Shaping a nanobody against a Streptomyces pyridoxamine 5'-phosphate oxidase family protein

The target sequence, which may be one domain of the protein: MLRCRSLLSTHEVGRLAVPADSGPVVVPVDYSIVEGGIVFRTAPGTTPAQADGHQVAFEADRIDEAFSEGWSVLVRGPATTVTDPDEVARLEEQAYSAPWAGGRRDLWLRIEPVAVTGRRITVA

The starting binder, a nanobody of 116 residues: QLQLVESGGGLVQAGGSMRLSCAASGTILLYAVGWHRQAPGKQRELVAKIFPDDTDYDDSVKGRFTISRDNTKNTVYLQMNSLKVEDTAVYYCAATLVLRLGDTYWGQGTQVTVSS

In silico complex, binder last:
């Protein structure tokens, strides 16, 4: 059976914390995990795009409601824009990115994990 | 694709100690990594698992085995103290992404033999 990764991927949302002049800003991002890093796609000039060149924090969780358990993970590390055209092509093939109309989402950003902390979640 | 290589197994006398290593081909920061063992004629069982900030142990090894990780070397260790003959098994390292259900990556295993 042949599977197309981009057609079968389920997209998940995390929270990106970016330093800003008036204090940190937290925004949702649709992310994928590729080669041990966090990747997401956005448009130039957006708050997620401002992460480029900064130390950022990223949080995501996964809750299995059927078993009342889950995981919360906090990742800290530098964010950079992916500029190598071959790497961009691999990301567009491998990582899920929600389709959109009416604009451009031409930037891929990658967070390189330097520190990861986690917490087990119990829903009771 | 993450590759895992175990080392450190061998022959040891009961009451002795041994340290296993699991070297990963890339960063393990987003993975839960565990040690499993399989004795002859038995099913593979989880021995110990390490998360970013937490560890779990099977009751049969609690207090005797310690799992740890060195993220700069992408390596997970299993320190085994007060070894018993019943600890004899092939020990396998396994890694699974913490945030997503996905394939578990396995090493080839390392033999641990505890003699009386």
């Amino acid at each position: 059976m042949l599977r197309c990764r981009s057609l079968l991927s389920t997209h998940e949302v995390g929270r990106l914390a970016v330093p800003a002049d008036s204090g940190p800003v937290v925004v949702p991002v649709d992310y994928s995990i590729v080669e041990g890093g966090i990747v997401f796609r956005t448009a130039p000039g957006t708050t997620p795009a401002q992460a480029d060149g900064h130390q950022v924090a990223f949080e995501a969780d996964r809750i299995d409601e059927a078993f009342s358990e889950g995981w919360s993970v906090l990742v800290r590390g530098p964010a950079t824009t992916v500029t190598d055209p071959d790497e961009v092509a691999r990301l567009e093939e491998q990582a899920y990115s929600a389709p959109w109309a009416g604009g451009r989402r031409d930037l891929w950003l990658r967070i390189e994990p330097v520190a990861v902390t986690g917490r087990r979640i119990t829903v009771a | 694709q993450l590759q895992l290589v175990e080392s450190g197994g061998g022959l040891v006398q009961a009451g002795g100690s041994m340290r296993l290593s699991c070297a990963a081909s890339g960063t393990i920061l987003l993975y839960a990594v565990g040690w499993h063992r399989q004795a002859p004629g038995k099913q593979r069982e989880l021995v110990a698992k390490i998360f970013p900030d937490d560890t779990d142990y099977d009751d049969s090894v609690k207090g005797r085995f310690t799992i740890s990780r060195d993220n700069t070397k992408n390596t997970v260790y299993l320190q085994m103290n007060s070894l018993k003959v019943e600890d004899t098994a092939v020990y396998y390292c396994a890694a699974t992404l913490v945030l997503r259900l996905g394939d578990t990556y396995w090493g080839q295993g390392t033999q641990v033999t505890v003699s009386s």

The site lies mostly on the target's strands. In the starting model, the binder's CDR1 loop sets T27, L29 and L30 against target I33, G36, P113, V114 and V116. CDR2 meets target W71, the stretch from V116 to G118, and R120. CDR3 lays L97, V98, L99 and L101 across target Y31, I33, A60, R62, W71 and V73. Numbering is sequential along each chain and follows no antibody scheme.

All structures and outcomes here are computed, and none is measured in the laboratory. Each variant is built on the running best, which at first is the starting design.

1. The first variant combines L30F and L99N. Binder L30 touches target I33, P113 and V116, while binder L99 sits among target Y31, I33, A60 and V73. The predicted effect on binding is strongly unfavorable, and the starting design stays. The binder can no longer be placed reliably on the target. Either added bulk at 30 or lost hydrophobic surface at 99 could be responsible.

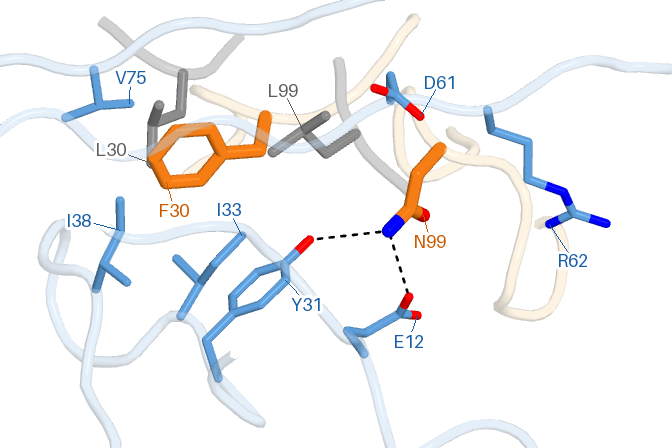
L30F and L99N, with old side chains in gray, new ones in orange, and target residues including Y31, I33 and I38 in blue. These views use one predicted model apiece and draw its polar contacts as dashes; the description keeps to bonds found in a majority of the models.

2. L99K alone replaces the binder leucine that rests on target Y31, I33, A60 and V73. The modelled grip on the target loosens greatly, and the mutation is dropped. No dependable pose emerges. A likely reason is the cost of stripping water from a charged amine to seat it in a largely nonpolar pocket.

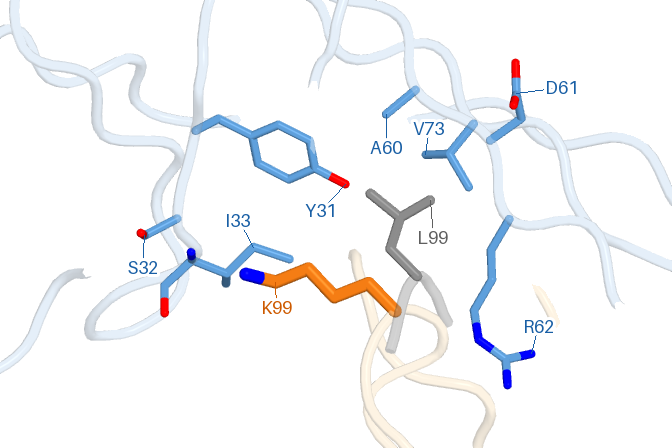
L99K, laid onto the earlier design's pose, among target Y31, I33, A60 and V73.

3. L101P changes a CDR3 leucine that leans on target R62. Predicted binding is better than that of the running best, so L101P is carried forward. Proline touches the same arginine, and the contacts do not explain the gain. Its ring restricts the backbone, which may hold the loop in a shape suited to the site.

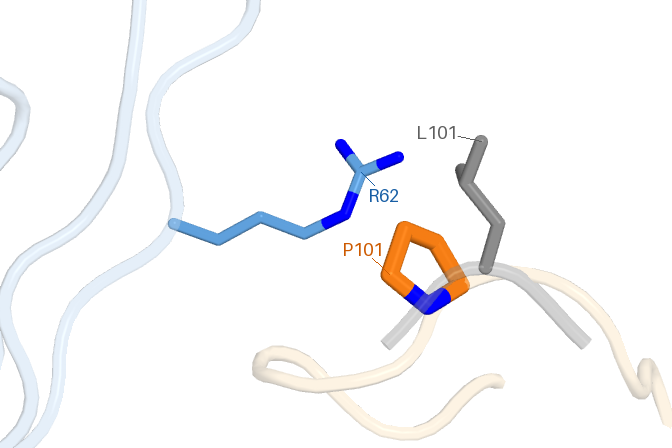
L101P beside target R62.

4. L99W, R100S and D103L come together in CDR3. Binder L99 now touches target D61 as well as its earlier partners. Binder R100 lies against target E12 and hydrogen bonds to the backbone of target Y31, and binder D103 grazes target R5. Binding is expected to decrease sharply, and none of the three is kept. The variant has no reliable placement. Tryptophan may be too large for the leucine's pocket, though its effect cannot be separated from the others.

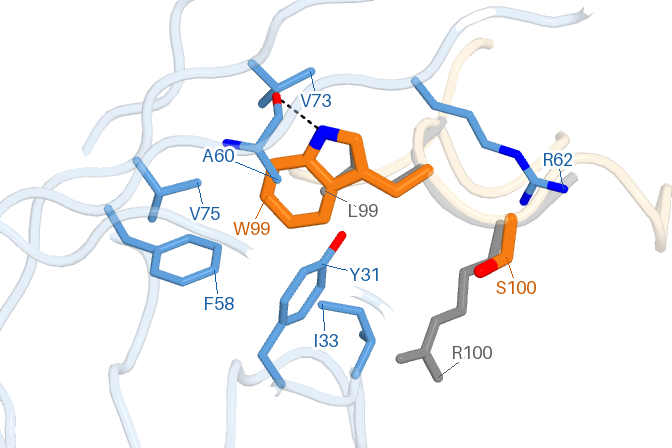
L99W and R100S with target Y31, I33, F58, A60 and V73.

5. The next variant carries P52S, L99H and D103Y. Binder P52 rests on target V116 and T117, L99 occupies its pocket around target I33, and D103 brushes target R5. The combination is predicted to be strongly destabilizing for binding and is set aside. Its pose is too uncertain to read. Histidine's polar ring plausibly suits the pocket poorly, but the other mutations may share the blame.

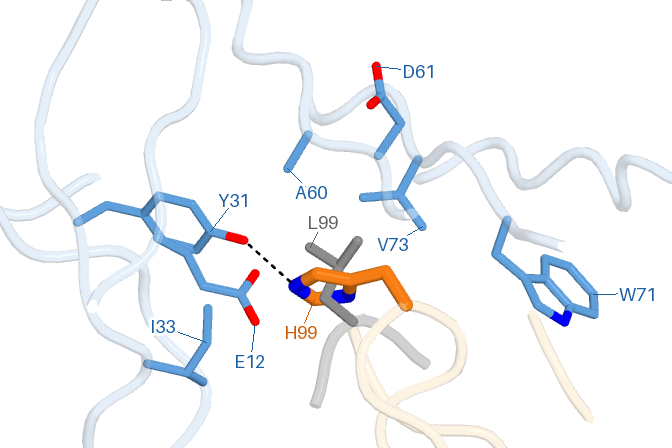
L99H among target Y31, I33, A60, W71 and V73.

6. R100N replaces the binder arginine that contacts target E12 and the backbone of target Y31. Predicted binding holds about steady, and the running best is unchanged. Asparagine makes no lasting contact with the target. The arginine's interactions therefore seem to add little, even with a hydrogen bond among them.

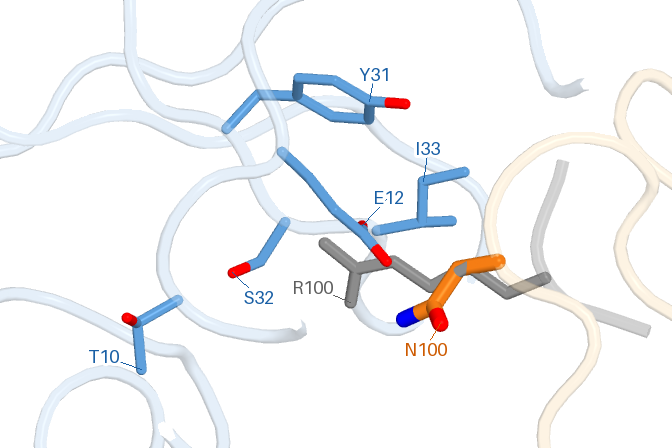
R100N near target E12, Y31 and S32.

7. D53S alters a CDR2 aspartate that touches target T117 and hydrogen bonds to the backbone of target G118. The computed effect on binding is roughly nil, so D53 stays. Serine keeps a hydrogen bond to that backbone and lies against G118. A small neutral polar group apparently serves as well as a charged one.

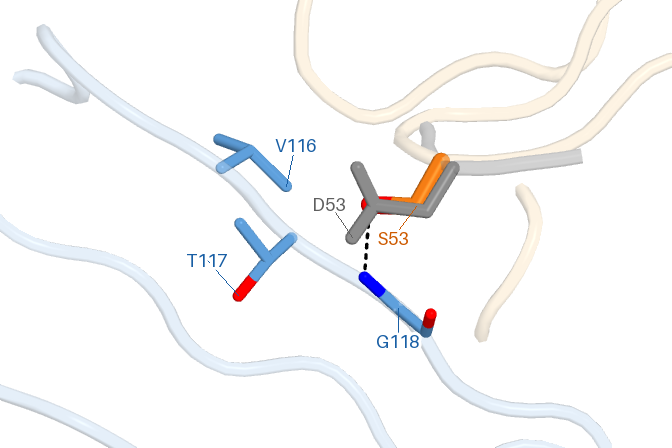
D53S beside target V116, T117 and G118.

8. D53Y puts an aromatic ring in place of the same aspartate, next to target T117 and G118. The modelled grip neither tightens nor loosens appreciably, and the mutation is not adopted. Tyrosine reaches target V73, G118 and R119, while binder L99 gains contact with target W71 and a backbone hydrogen bond to target Y31. Binder L30, F51 and P52 lose target V116, W71 and T117, respectively. The gains and losses may cancel.

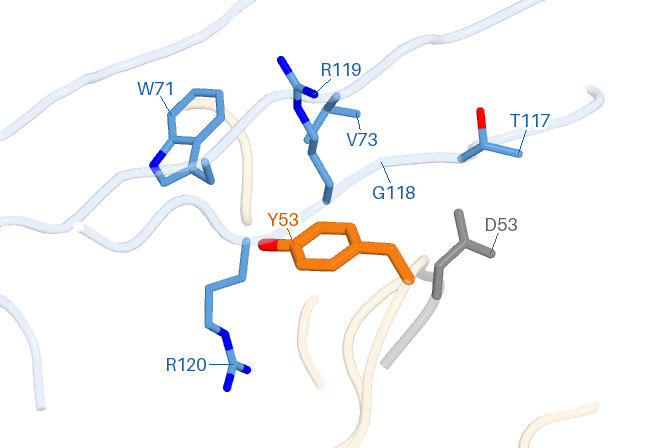
D53Y with target W71, V73, G118 and R119.

9. D103E lengthens a binder side chain that only skims target R5. Predicted binding is about equal to that of the running best, which stays. Glutamate finds no steady partner, suggesting that this position lies outside the working interface.

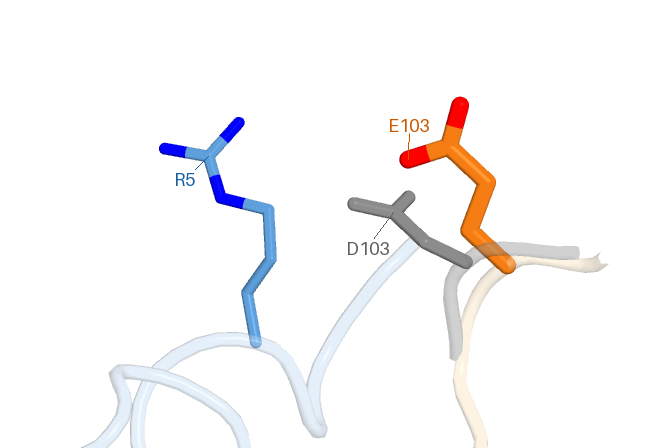
D103E near target R5.

10. L29T changes the CDR1 leucine that covers target P113, V114 and V116. Binding is expected to decrease, and the mutation is discarded. Threonine only just reaches P113 and V116, and it loses V114. Its short, branched side chain probably cannot span this patch.

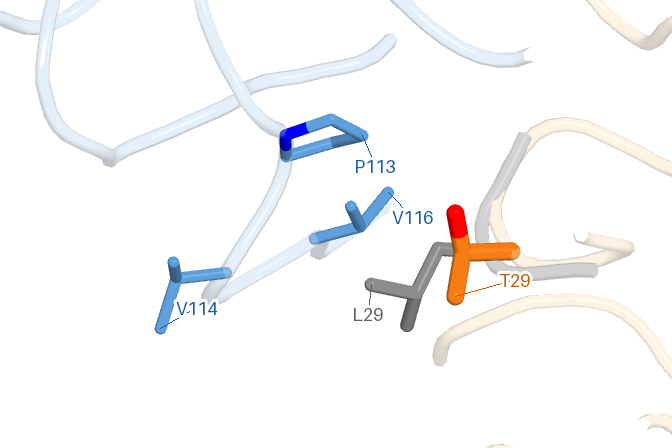
L29T against target P113, V114 and V116.

11. L29K, A32E and G102E introduce three charges. Binder L29 lies on target P113, V114 and V116, whereas binder A32 and G102 have no stable target contact. The set is predicted to be stabilizing for binding, and all three join the running best. K29 rests on target P113 and hydrogen bonds to its backbone, E32 lightly touches target W71 and R120, and E102 forms a salt bridge with target R62. In CDR2, F51 gains target V116, K49 comes near the like charge of target R120, D53 loses its contacts, and D56 loses its salt bridge to R120. Acids near the target's arginines may help, but no single mutation can be credited.

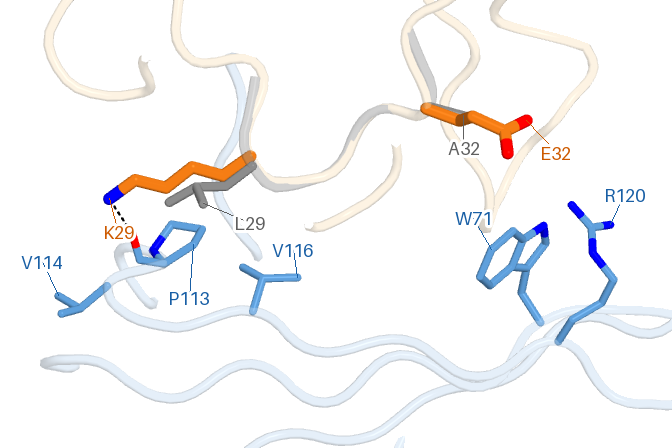
L29K and A32E with target W71, P113, V116 and R120.

12. This variant joins F51M, L99N and R100Y. Binder F51 lies on target W71, V73 and V116. Binder L99 fills its pocket and now makes a backbone hydrogen bond to target R62, while R100 grazes target E12 and R62. Predicted binding worsens greatly, and the running best stands. No trustworthy pose is found. Both variants containing L99N fare this way, which points toward position 99, although neither isolates it.

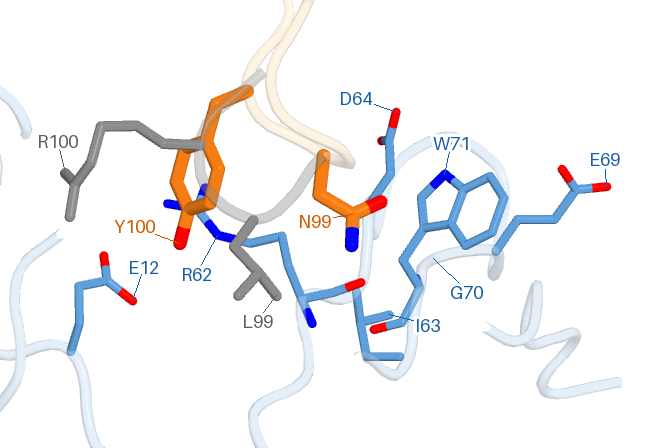
L99N and R100Y, laid onto the earlier design's pose, with target E12, R62 and W71.

13. K49D is paired with L97F. Binder K49 sits close to the positive charge of target R120, and binder L97 touches target I33. The computed effect on binding is strongly unfavorable, and neither is kept. Reversing the charge might seem to relieve a repulsion, but without a reliable pose there are no contacts to explain the result or divide it between the mutations.

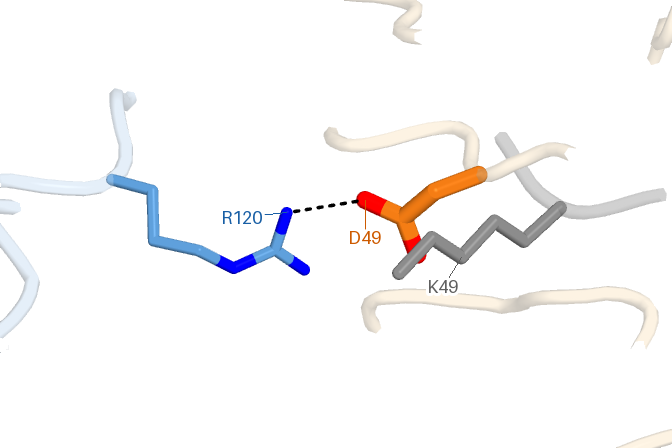
K49D near target R120.

14. L30M replaces the binder leucine that meets target I33, P113 and V116. The modelled grip loosens, so L30 stays. Methionine keeps I33 and P113 but trades V116 for target I38, and binder F51 exchanges target V73 for G118. A flexible, unbranched chain may fit here less snugly than leucine, even though both are hydrophobic.

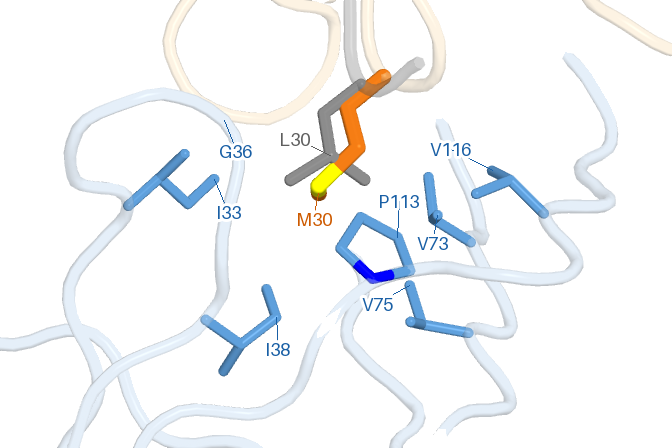
L30M among target I33, I38, P113 and V116.

15. P52A and T55I both fall in CDR2. Binder P52 touches target V116 and T117, and T55 has no regular target partner. Predicted binding is better than that of the running best, and both are carried forward. A52 touches only T117, and I55 still makes no steady contact, so the contacts do not account for the gain. A change in the loop's preferred shape is one possibility.

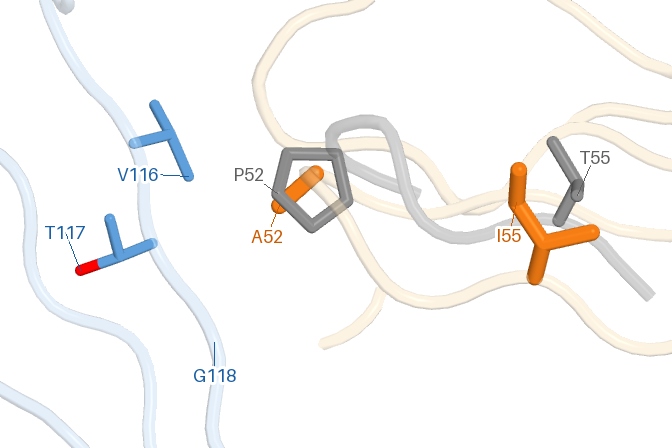
P52A and T55I with target V116, T117 and G118.

16. F51Y comes with P101E. Binder F51 rests on target W71, V73 and V116, and binder P101 on target R62. Binding is expected to fall far below that of the running best, and the pair is dropped. Y51 keeps those partners and adds target G118, and binder R100 settles against target E12. E101 forms a salt bridge with R62, but binder E102 loses its own. The bridge thus only moves, while burying a hydroxyl or giving up proline's rigidity may carry a cost.

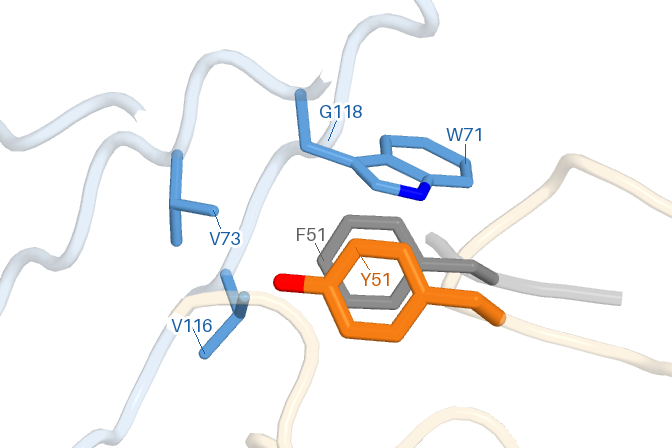
F51Y against target W71, V73, V116 and G118.

17. L99F replaces the binder leucine that contacts target Y31, I33, A60, D61 and V73 and makes a backbone hydrogen bond to target R62. The change is predicted to be strongly destabilizing for binding and is not kept. Phenylalanine gains target W71 but loses D61 and the hydrogen bond, and the pose shifts. Binder F51 and V98 leave W71 and P101 leaves R62, although L30 gains target I33 and F51 gains target G118. The pocket appears to select for shape as well as hydrophobicity.

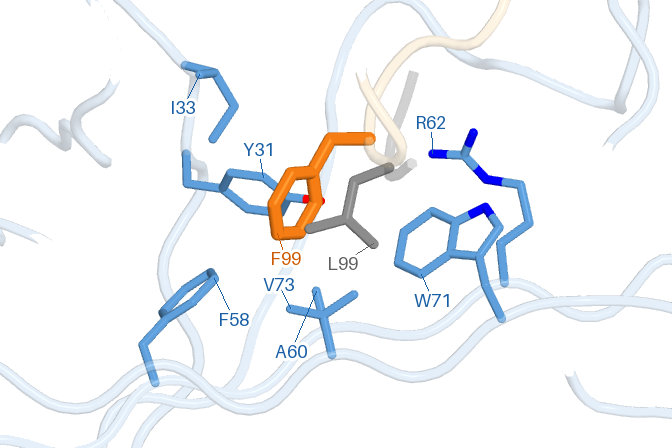
L99F among target Y31, I33, A60, W71 and V73.

18. L97F now appears alone, at the binder leucine that touches target I33. Predicted binding worsens, and L97 stays. The ring contacts target Y31 and I33, while binder L99 loses both. Binder L30 gains target I33, G37 and I38, and A52 loses target T117. The larger residue probably crowds L99 away from its partners. The loss is smaller than in variant 13, hinting that K49D adds harm there, though the backgrounds differ.

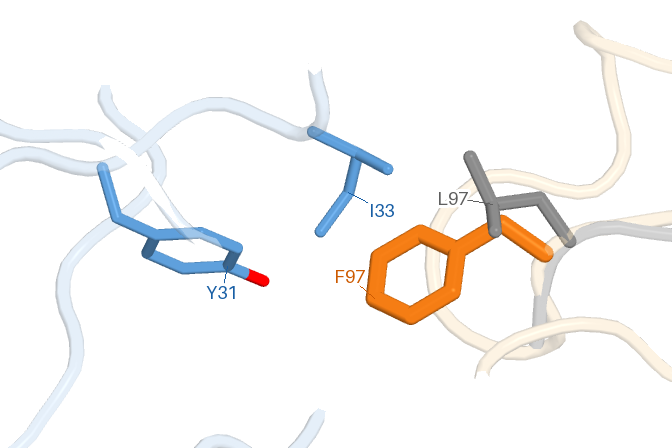
L97F beside target Y31 and I33.

19. K29L and E102G restore two starting residues, alongside D103E. Binder K29 touches and hydrogen bonds to target P113, E102 pairs with target R62, and D103 has no steady contact. The computed effect on binding is roughly nil, and the running best is retained. L29 again covers target P113, V114 and V116, while G102 and E103 make no lasting contact. Binder L30 gains target I33 and I38, and R100 gains target E12. Recovered packing may offset the lost polar bonds, or A32E may matter more in variant 11 than its light contacts suggest.

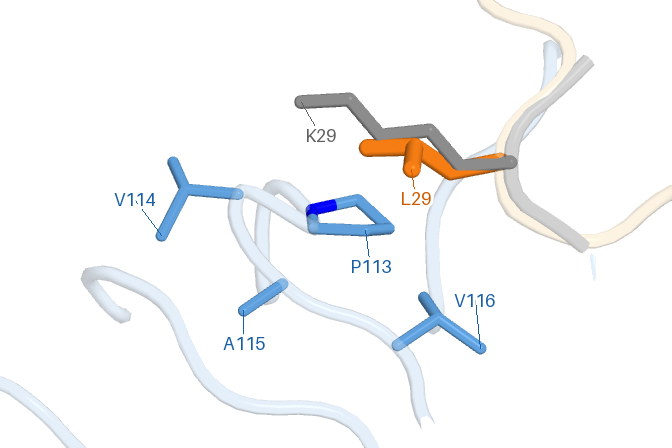
K29L against target P113, V114 and V116.

The best design overall is variant 15: QLQLVESGGGLVQAGGSMRLSCAASGTIKLYEVGWHRQAPGKQRELVAKIFADDIDYDDSVKGRFTISRDNTKNTVYLQMNSLKVEDTAVYYCAATLVLRPEDTYWGQGTQVTVSS

It carries L29K, A32E, P52A, T55I, L101P and G102E. Its predicted binding is far better than that of the start, and its modelled interface is moderately confident. In this model, binder D54 also lies against target W71 and forms a salt bridge with target R120.

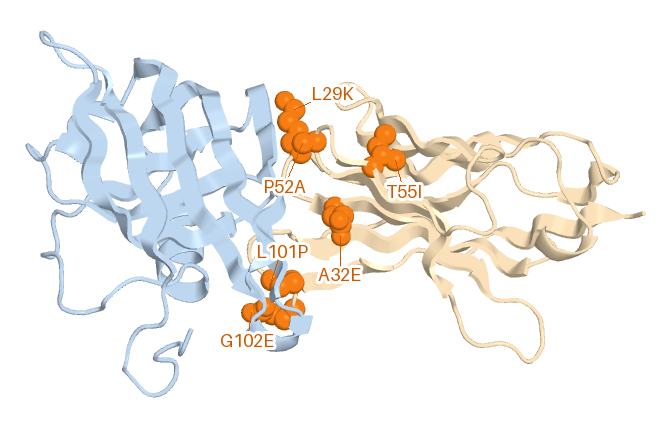
The whole final complex, with the target in pale blue, the binder in pale orange, and side chains that differ from the start as orange spheres.

Above all, the predictions favor leucine at binder position 99, seated among target Y31, I33, A60, D61 and V73. Lysine or phenylalanine alone causes a large predicted loss of binding, as does every combination containing asparagine, histidine or tryptophan there. Leucine is also preferred to phenylalanine at binder position 97 and to methionine at 30. Binder F51 and V98 complete the hydrophobic face over target W71, though neither is tested alone. Position 29 seems to need enough length to lie on target P113, which leucine and lysine supply and threonine does not.

Around this core, the predictions favor proline at binder position 101 against target R62, and A52 together with I55. Acidic binder residues near target R62 and R120 fit the best design, although the E102 salt bridge appears replaceable. Binder positions 53, 100 and 103 tolerate the single mutations tried, without gain. The main things to avoid are polarity or charge at 99 and aromatic bulk at 97 or 99, with caution also toward the F51Y and P101E pair and toward K49D.